Client: The target is Orf2 of the putative Pseudomonas prophage PSSB64-02, possibly just one domain of it. The site is mostly helical, with an adjoining loop, and the binder is an antibody Fv.

Target: MTGLDPLADWNRRIDDRGSFLAEPEQHRQRLIDLARAALTEGQVCSEEFGEMLELLDCAKIWAEVELAEAEEIGLFVGRTPGEGK

Starting design: VH: EVQLVQSGAEVKKPGASVKVSCKASGYPVKILEIHWVRQAPGQGLEWIGGILAVFGSIKYRQKFQGRVTMTADTSTSTVYMELSSLRSEDTAVYYCARYFEIIGPGFHVVNSIVWGQGTLVTVSS VL: DVQVTQSPSSLSASVGDRVTITCRSSQSLLDSDGNNYLSWYLHKPGKAPQLLIYEASNRLSGVPDRFSGSGSGTDFTLTISSLQPEDFATYYCMQGYSYPFTFGQGTKVEIK

Predicted starting complex, target first:
């Protein structure tokens, strides 16, 4: 048995910006899996599934742009993302 | 590189509405978190709210709730801030800013790093 | 709401002086990873605000070395080690810890 409710899980995780920033592609793939399960279980139609995938593509790009801009303006100079003081 | 260009100055009567635009370049506006800040004459900076369209995230300061609407138009790469029921106290320079927040294990938080040039809105009888 | 309060509200200083501005928050701005959600902005009339310091002590790229930030939790300081003519401006601290984001009332730095 998959999780209790793939669409509910997707809705809970789509706003997890921290996971998108930490592992943009990996988090996107997890949410694709949930979206596909929701389609298979009939919770969403194929049109809604397509919209979910487009959203995930945009969210990944958002995360990558945030990280790239941070590096470009020198926010990570001399350290990796995640290092404290 | 992100640049933000705002619409021009507006003069309005009390009770009217104003819609200020903020056009983004460099990246699609739907993936940029844009915040709005104003400064009334002789006053400090005041945060109004923000929008990140990709996640449907819109937040308003409570004192503006019910009078402010923020929207994004992807086709023109523009964010709008509309303020209704204008009062003389709403006379201010309105800024859009690229808000930059990275929150999570090991990420830095950086607030507003790119600002629009400002839009003077004057509300006069 | 989290309140941030600056001191002083204004000051007059000469070129070359050391200037210190304080910001006090009504609650801690320190998160569990040790990041302080406190930033400092410079604002000149007719121009957009300009970020100087983020996370209490990190100077944004391109900001001169004479600007430094310190403090943690509820008490923060912006220091200008040797005031220059271009530093005439109003300075704001801002908390980004919780909505609504709030600015201090500002400190106007006047030359001479």

How should I read the results?

Consultant: Every structure and outcome here comes from computational prediction, with nothing measured. Binder residues carry HC for heavy chain or LC for light chain, and unprefixed residues belong to the target. Numbering runs sequentially along each chain, following no antibody scheme.

Client: The first round is HC F55->Y, in CDR-H2. What happens?

Consultant: It is a large predicted loss. HC F55 rests against R17, F20, A59 and W62, whereas the tyrosine variant cannot be placed reliably on the target. The added hydroxyl may be hard to accommodate in this snug setting, at least in the starting design.

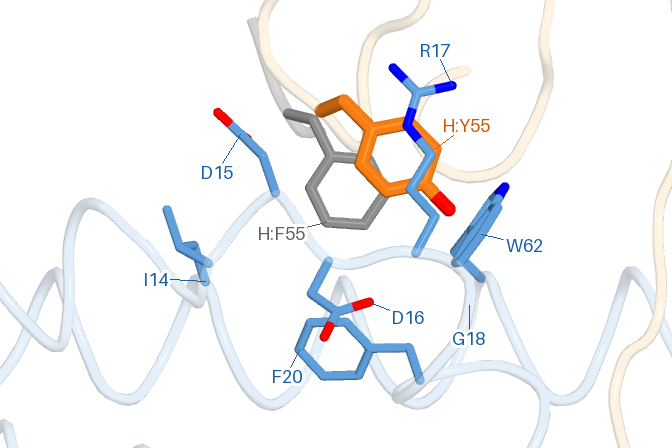
HC F55->Y laid onto the earlier pose near R17, F20 and W62, with the old side chain gray, the new one orange and target residues blue. Here and below, any dashes link polar atoms that lie close in one sampled model; the text follows the consensus of the predictions, so the two can differ.

Client: What about HC L52->W with LC S61->N?

Consultant: The pair is computed to be strongly unfavorable. Beforehand, HC L52 lies against W62 and LC S61 only grazes I73; afterward, no dependable binding arrangement emerges. A bulky tryptophan might crowd W62, but either replacement could be responsible.

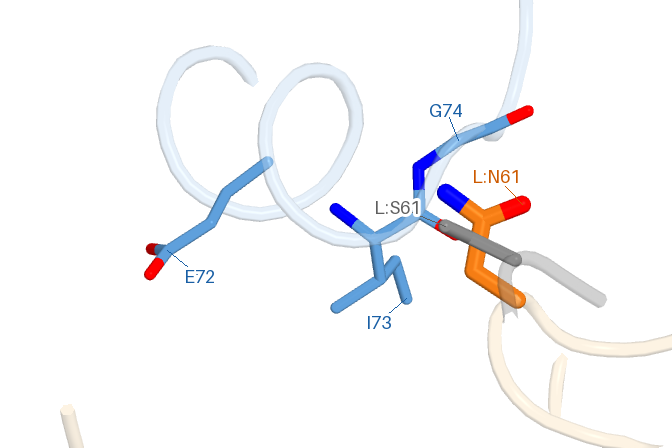
LC S61->N beside target E72, I73 and G74.

Client: And HC L52->D alone?

Consultant: Again the predicted loss is large, and the binder's placement becomes uncertain. Aspartate puts a short, charged side chain where leucine covers the W62 ring. The starting design appears to depend on that nonpolar contact, and it remains the running best.

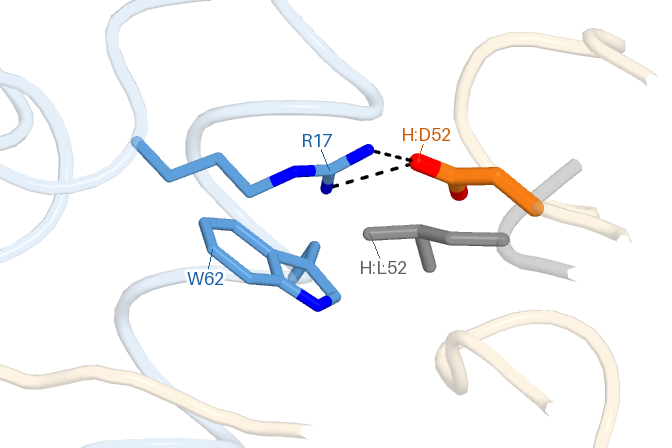
HC L52->D with target R17 and W62.

Client: In CDR-H3, how do HC F100->V and HC G106->H fare?

Consultant: They bring a large predicted loss. HC F100 spans E66, E69, A70 and L75, while HC G106 has no lasting contact. The variant has no trustworthy pose to inspect. Valine may be too short, or the loop may need glycine's flexibility.

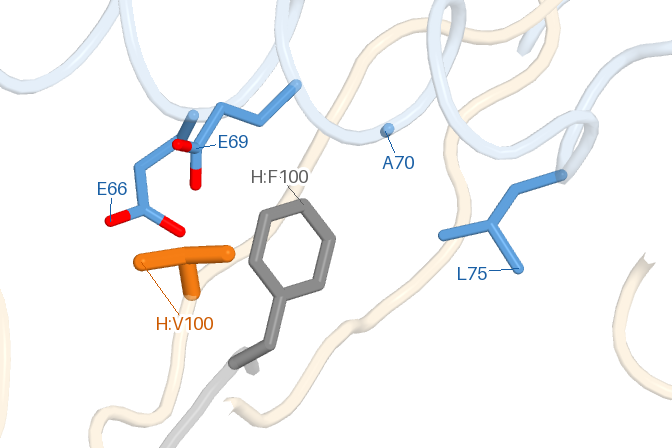
HC F100->V laid onto the earlier pose, near target E66, E69, A70 and L75.

Client: What does HC F100->L do?

Consultant: This replacement is computed to be favorable and enters the running best. Leucine keeps the contacts with E66, E69 and A70 and gives up L75. An aromatic ring is evidently dispensable here, and a smaller, flexible hydrocarbon may fit better against the alanine and the glutamates' carbon stems.

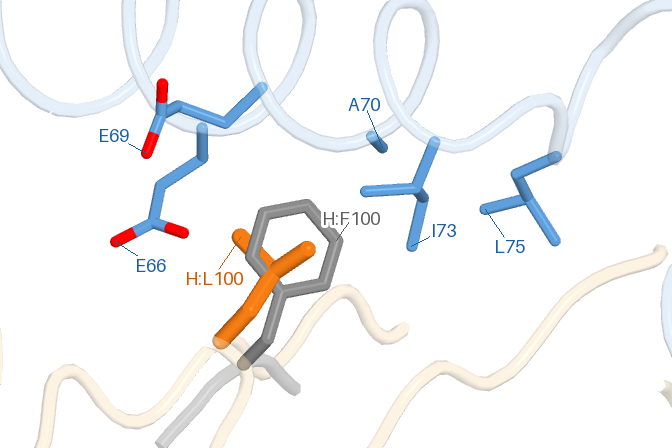
HC F100->L among target E66, E69, A70, I73 and L75.

Client: Suppose HC S57->E, LC E55->Y and LC L60->M go in together?

Consultant: The result is a predicted loss, so none is kept. HC 57 trades a hydrogen bond to R17 for a salt bridge, LC 55 has no stable contact either way, and LC 60 stays on I73. Elsewhere, HC E101 gains a backbone hydrogen bond to E66 and HC F55 leaves F20. These contacts do not clearly explain the loss.

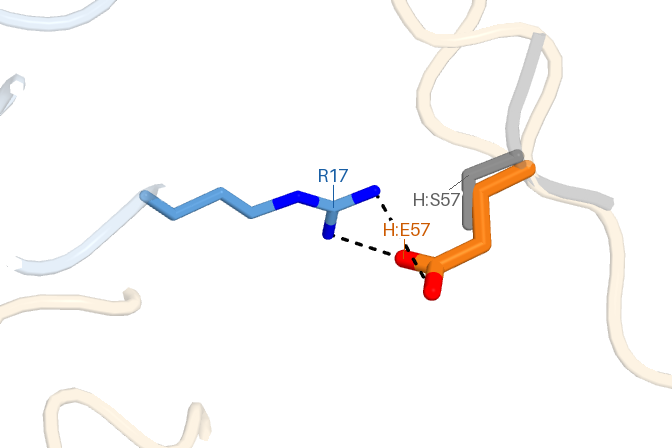
HC S57->E beside target R17.

Client: How about HC S57->E with HC I31->V and HC G104->L?

Consultant: That gives a predicted gain, and all three join the running best. The R17 salt bridge forms again. In CDR-H1, HC 31 shifts from C58, W62 and V65 to I61 and W62. HC L104 reaches L21, A22 and P81, where glycine has no regular partner.

HC V2 also picks up E69, HC F107 picks up R79 and HC I113 picks up I73, while HC F55 leaves F20. Covering more nonpolar surface is a plausible cause, though no single replacement can take the credit.

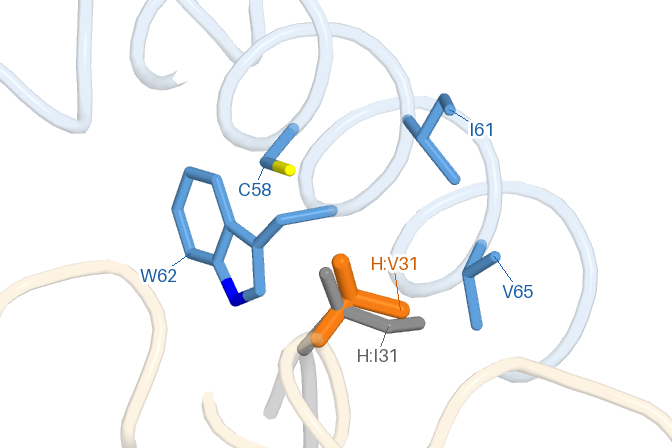
HC I31->V with target C58, I61, W62 and V65.

Client: What comes of HC L100->F, HC F107->L and LC L60->A?

Consultant: The set is computed to be unfavorable and is dropped. Phenylalanine at HC 100 exchanges E66 for L75, HC 107 lets go of F76 and R79, and LC A60 no longer holds I73. HC I113 and LC S61 lose I73 too. Uncovering that isoleucine may contribute, as may undoing the earlier favorable leucine.

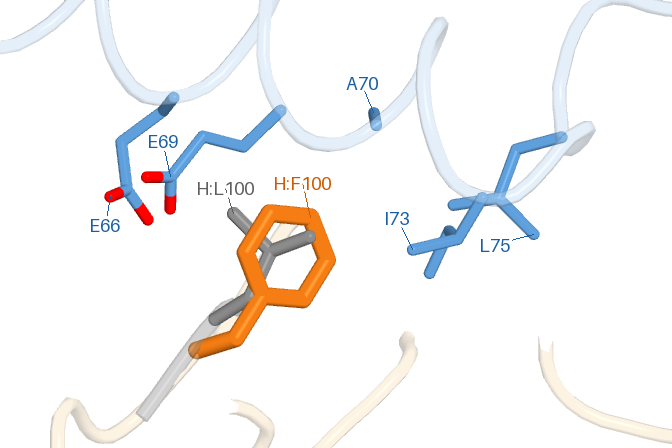
HC L100->F among target E66, E69, A70, I73 and L75.

Client: And HC F107->L by itself?

Consultant: The prediction is essentially unchanged, so phenylalanine stays. Leucine retains F76 but not R79, while HC F55 loses R17 and LC S61 loses I73. This suggests that the previous round's loss involves its other replacements, alone or in combination with this one.

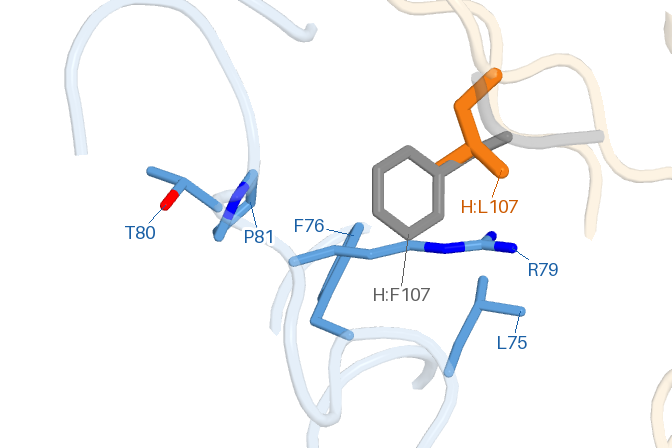
HC F107->L near target L75, F76, R79 and P81.

Client: What is the effect of HC Y27->R, HC R98->S and HC V109->S?

Consultant: A large predicted loss follows, with no credible placement of the binder. In the running best, HC Y27 lies on V65 and E69, HC R98 forms salt bridges with E66 and E69, and HC V109 meets L75. Serine supplies neither the charge nor the nonpolar bulk, which probably matters, but the three effects cannot be separated.

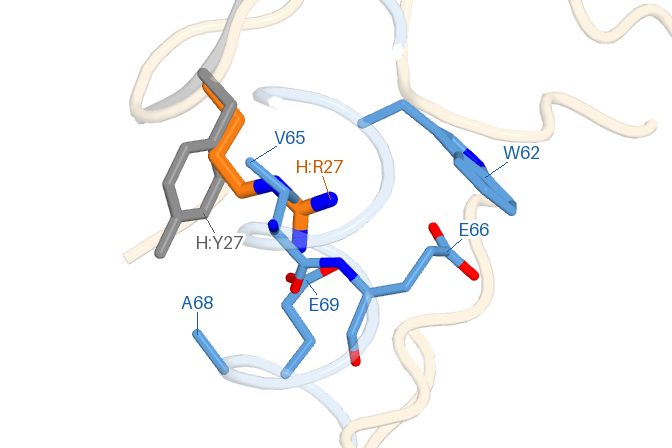
HC Y27->R laid onto the earlier pose, near target W62, V65, E66 and E69.

Client: Where do HC N111->A and LC L60->V lead?

Consultant: To a predicted gain, and both are carried forward. HC 111 makes no persistent contact before or after, and valine at LC 60 keeps leucine's contact with I73. The additions lie elsewhere: HC I102 meets L21, and HC V109 and LC Y54 meet I73. The benefit may be indirect, with either replacement helping the loops settle.

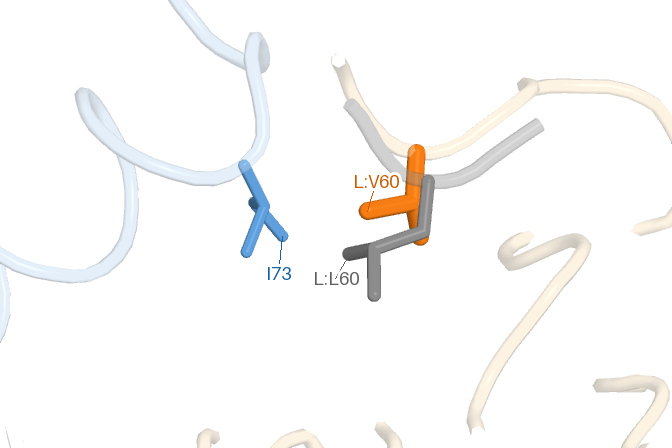
LC L60->V beside target I73.

Client: How does HC E101->Q compare?

Consultant: It is computed to be neutral and is not kept. Glutamate just brushes L21, glutamine brushes L21 and E66, and HC L100 gains a contact with E69. The charge seems to matter little at so peripheral a position.

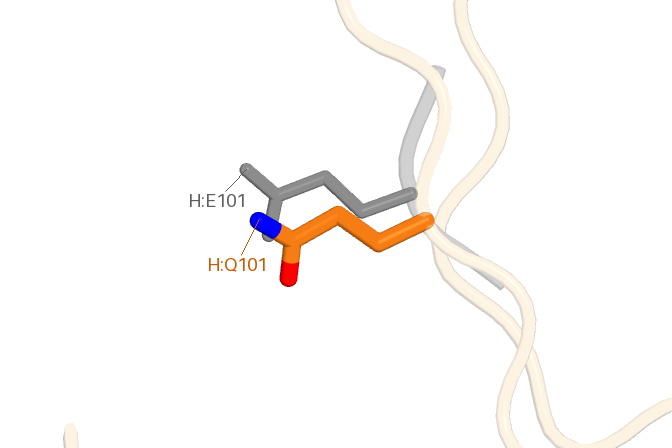
HC E101->Q, with no target residue close enough to draw.

Client: What about HC L52->H with HC L104->F?

Consultant: Together they are computed to be unfavorable, leaving the running best as it is. Histidine stays against W62 and adds a hydrogen bond to it. Phenylalanine keeps A22 but swaps L21 for P81, and HC I102 loses A70. Poorer CDR-H3 packing might outweigh the new bond, though the histidine could also carry a cost.

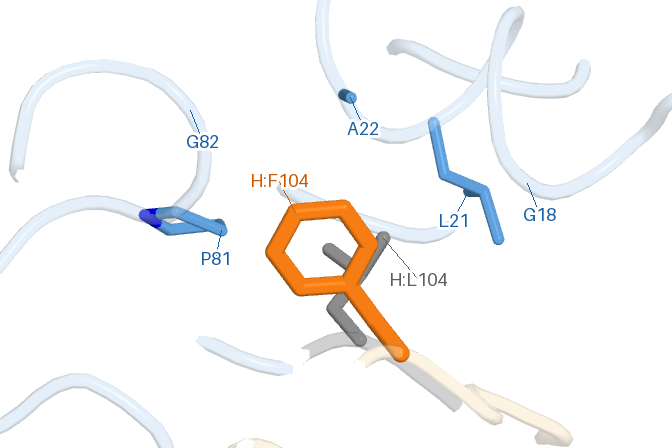
HC L104->F near target G18, L21, A22 and P81.

Client: And LC N58->S, in CDR-L2?

Consultant: No real change is predicted, and asparagine remains. Neither side chain engages the target consistently, which fits the flat result.

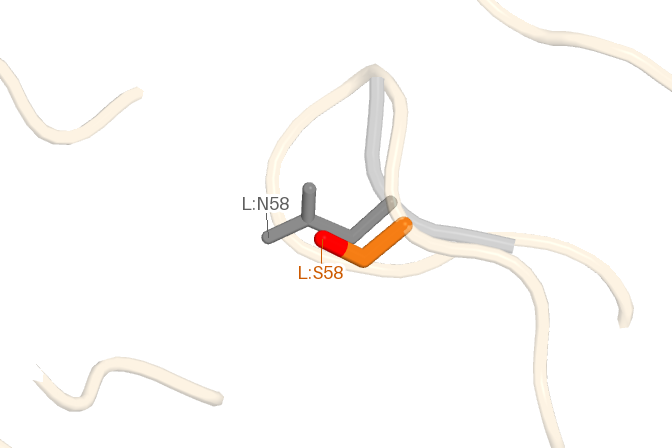
LC N58->S, with no target residue within drawing range.

Client: What happens with HC E57->T?

Consultant: It comes out about level in the prediction, so glutamate stays. The salt bridge to R17 becomes a hydrogen bond, and the binder no longer holds a negative charge there next to D15. Lost attraction and relieved repulsion may cancel. HC I102 also trades L21 for L67.

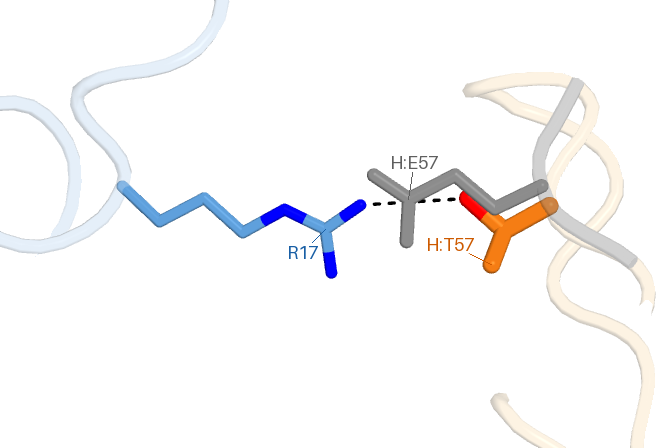
HC E57->T beside target R17.

Client: How do HC L52->E and HC F55->E fare together?

Consultant: The computed outcome is about the same, and neither is adopted. HC 52 loses W62. HC 55 gives up R17, A59 and W62 and sits near the like-charged D15. The HC E57 salt bridge also goes, while HC A53 moves onto W62.

The contacts do not explain this tolerance, given the early losses at both positions. Perhaps the broader CDR-H3 interface now makes CDR-H2 less critical.

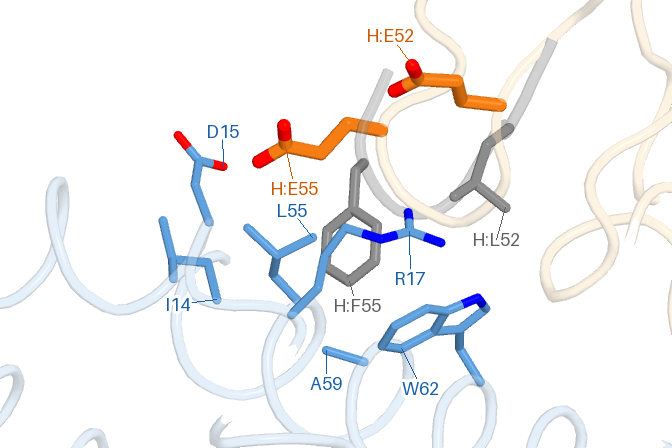
HC F55->E and HC L52->E near target D15, R17, A59 and W62.

Client: What of HC Y27->I with LC S61->E?

Consultant: Neither a gain nor a loss is predicted, and the running best stands. Isoleucine covers V65 and E69 as tyrosine does. LC 61 still touches I73 and keeps their backbone-to-backbone hydrogen bond, which needs no particular side chain. HC V2 loses E69 and HC I102 loses A70, perhaps offset by HC E1 no longer lying near the like-charged E72.

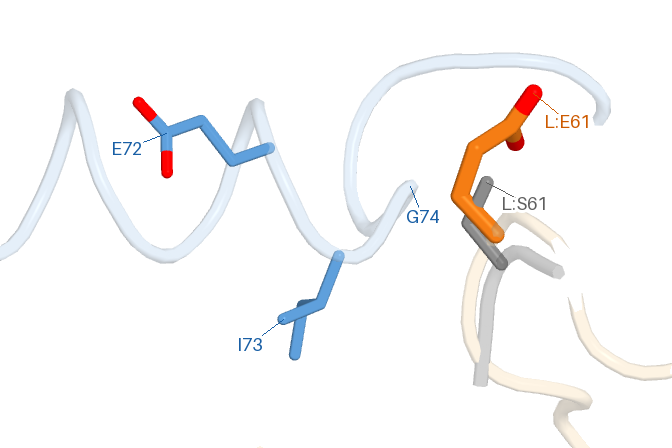
LC S61->E beside target E72, I73 and G74.

Client: Which design is best overall?

Consultant: It carries HC I31->V, HC S57->E, HC F100->L, HC G104->L, HC N111->A and LC L60->V. It shows a large predicted gain over the start, with a confidently modelled interface.

Final design: VH: EVQLVQSGAEVKKPGASVKVSCKASGYPVKVLEIHWVRQAPGQGLEWIGGILAVFGEIKYRQKFQGRVTMTADTSTSTVYMELSSLRSEDTAVYYCARYLEIILPGFHVVASIVWGQGTLVTVSS VL: DVQVTQSPSSLSASVGDRVTITCRSSQSLLDSDGNNYLSWYLHKPGKAPQLLIYEASNRVSGVPDRFSGSGSGTDFTLTISSLQPEDFATYYCMQGYSYPFTFGQGTKVEIK

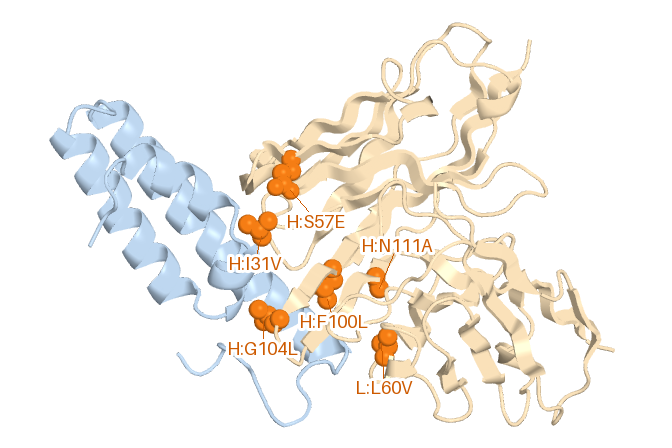
The whole final complex, with the target pale blue, the binder pale orange and side chains that differ from the start as orange spheres.

Client: So what does this target want from a binder?

Consultant: The predictions favor broad nonpolar coverage led by CDR-H3. HC L100 sits on E66 and A70, and leucine over phenylalanine there is the only gain traced to a single replacement. HC I102 and HC L104 cover L21, while HC F107 lies along the loop from L75 to P81, where leucine also serves. I73 is surrounded by HC V109, HC I113, LC Y54 and LC V60, with a backbone hydrogen bond from LC S61.

Along the helix, the favored design sets HC V31, HC L52, HC V54 and HC F55 around W62, a hydrophobic side chain at HC 27 over V65, and positive HC R98 against E66 and E69. For R17, a hydrogen-bonding partner at HC 57 does about as well as an acidic one.

The predictions disfavor combinations that strip the HC 98 charge along with neighboring packing, or that uncover I73. They also disfavor the combinations placing tryptophan or histidine at HC 52, valine at HC 100 or phenylalanine at HC 104. Aspartate at HC 52 and tyrosine at HC 55 are very costly in the starting design, yet glutamates at both are tolerated later, so leucine and phenylalanine are the safer predicted choices there, especially while the rest of the interface is sparse.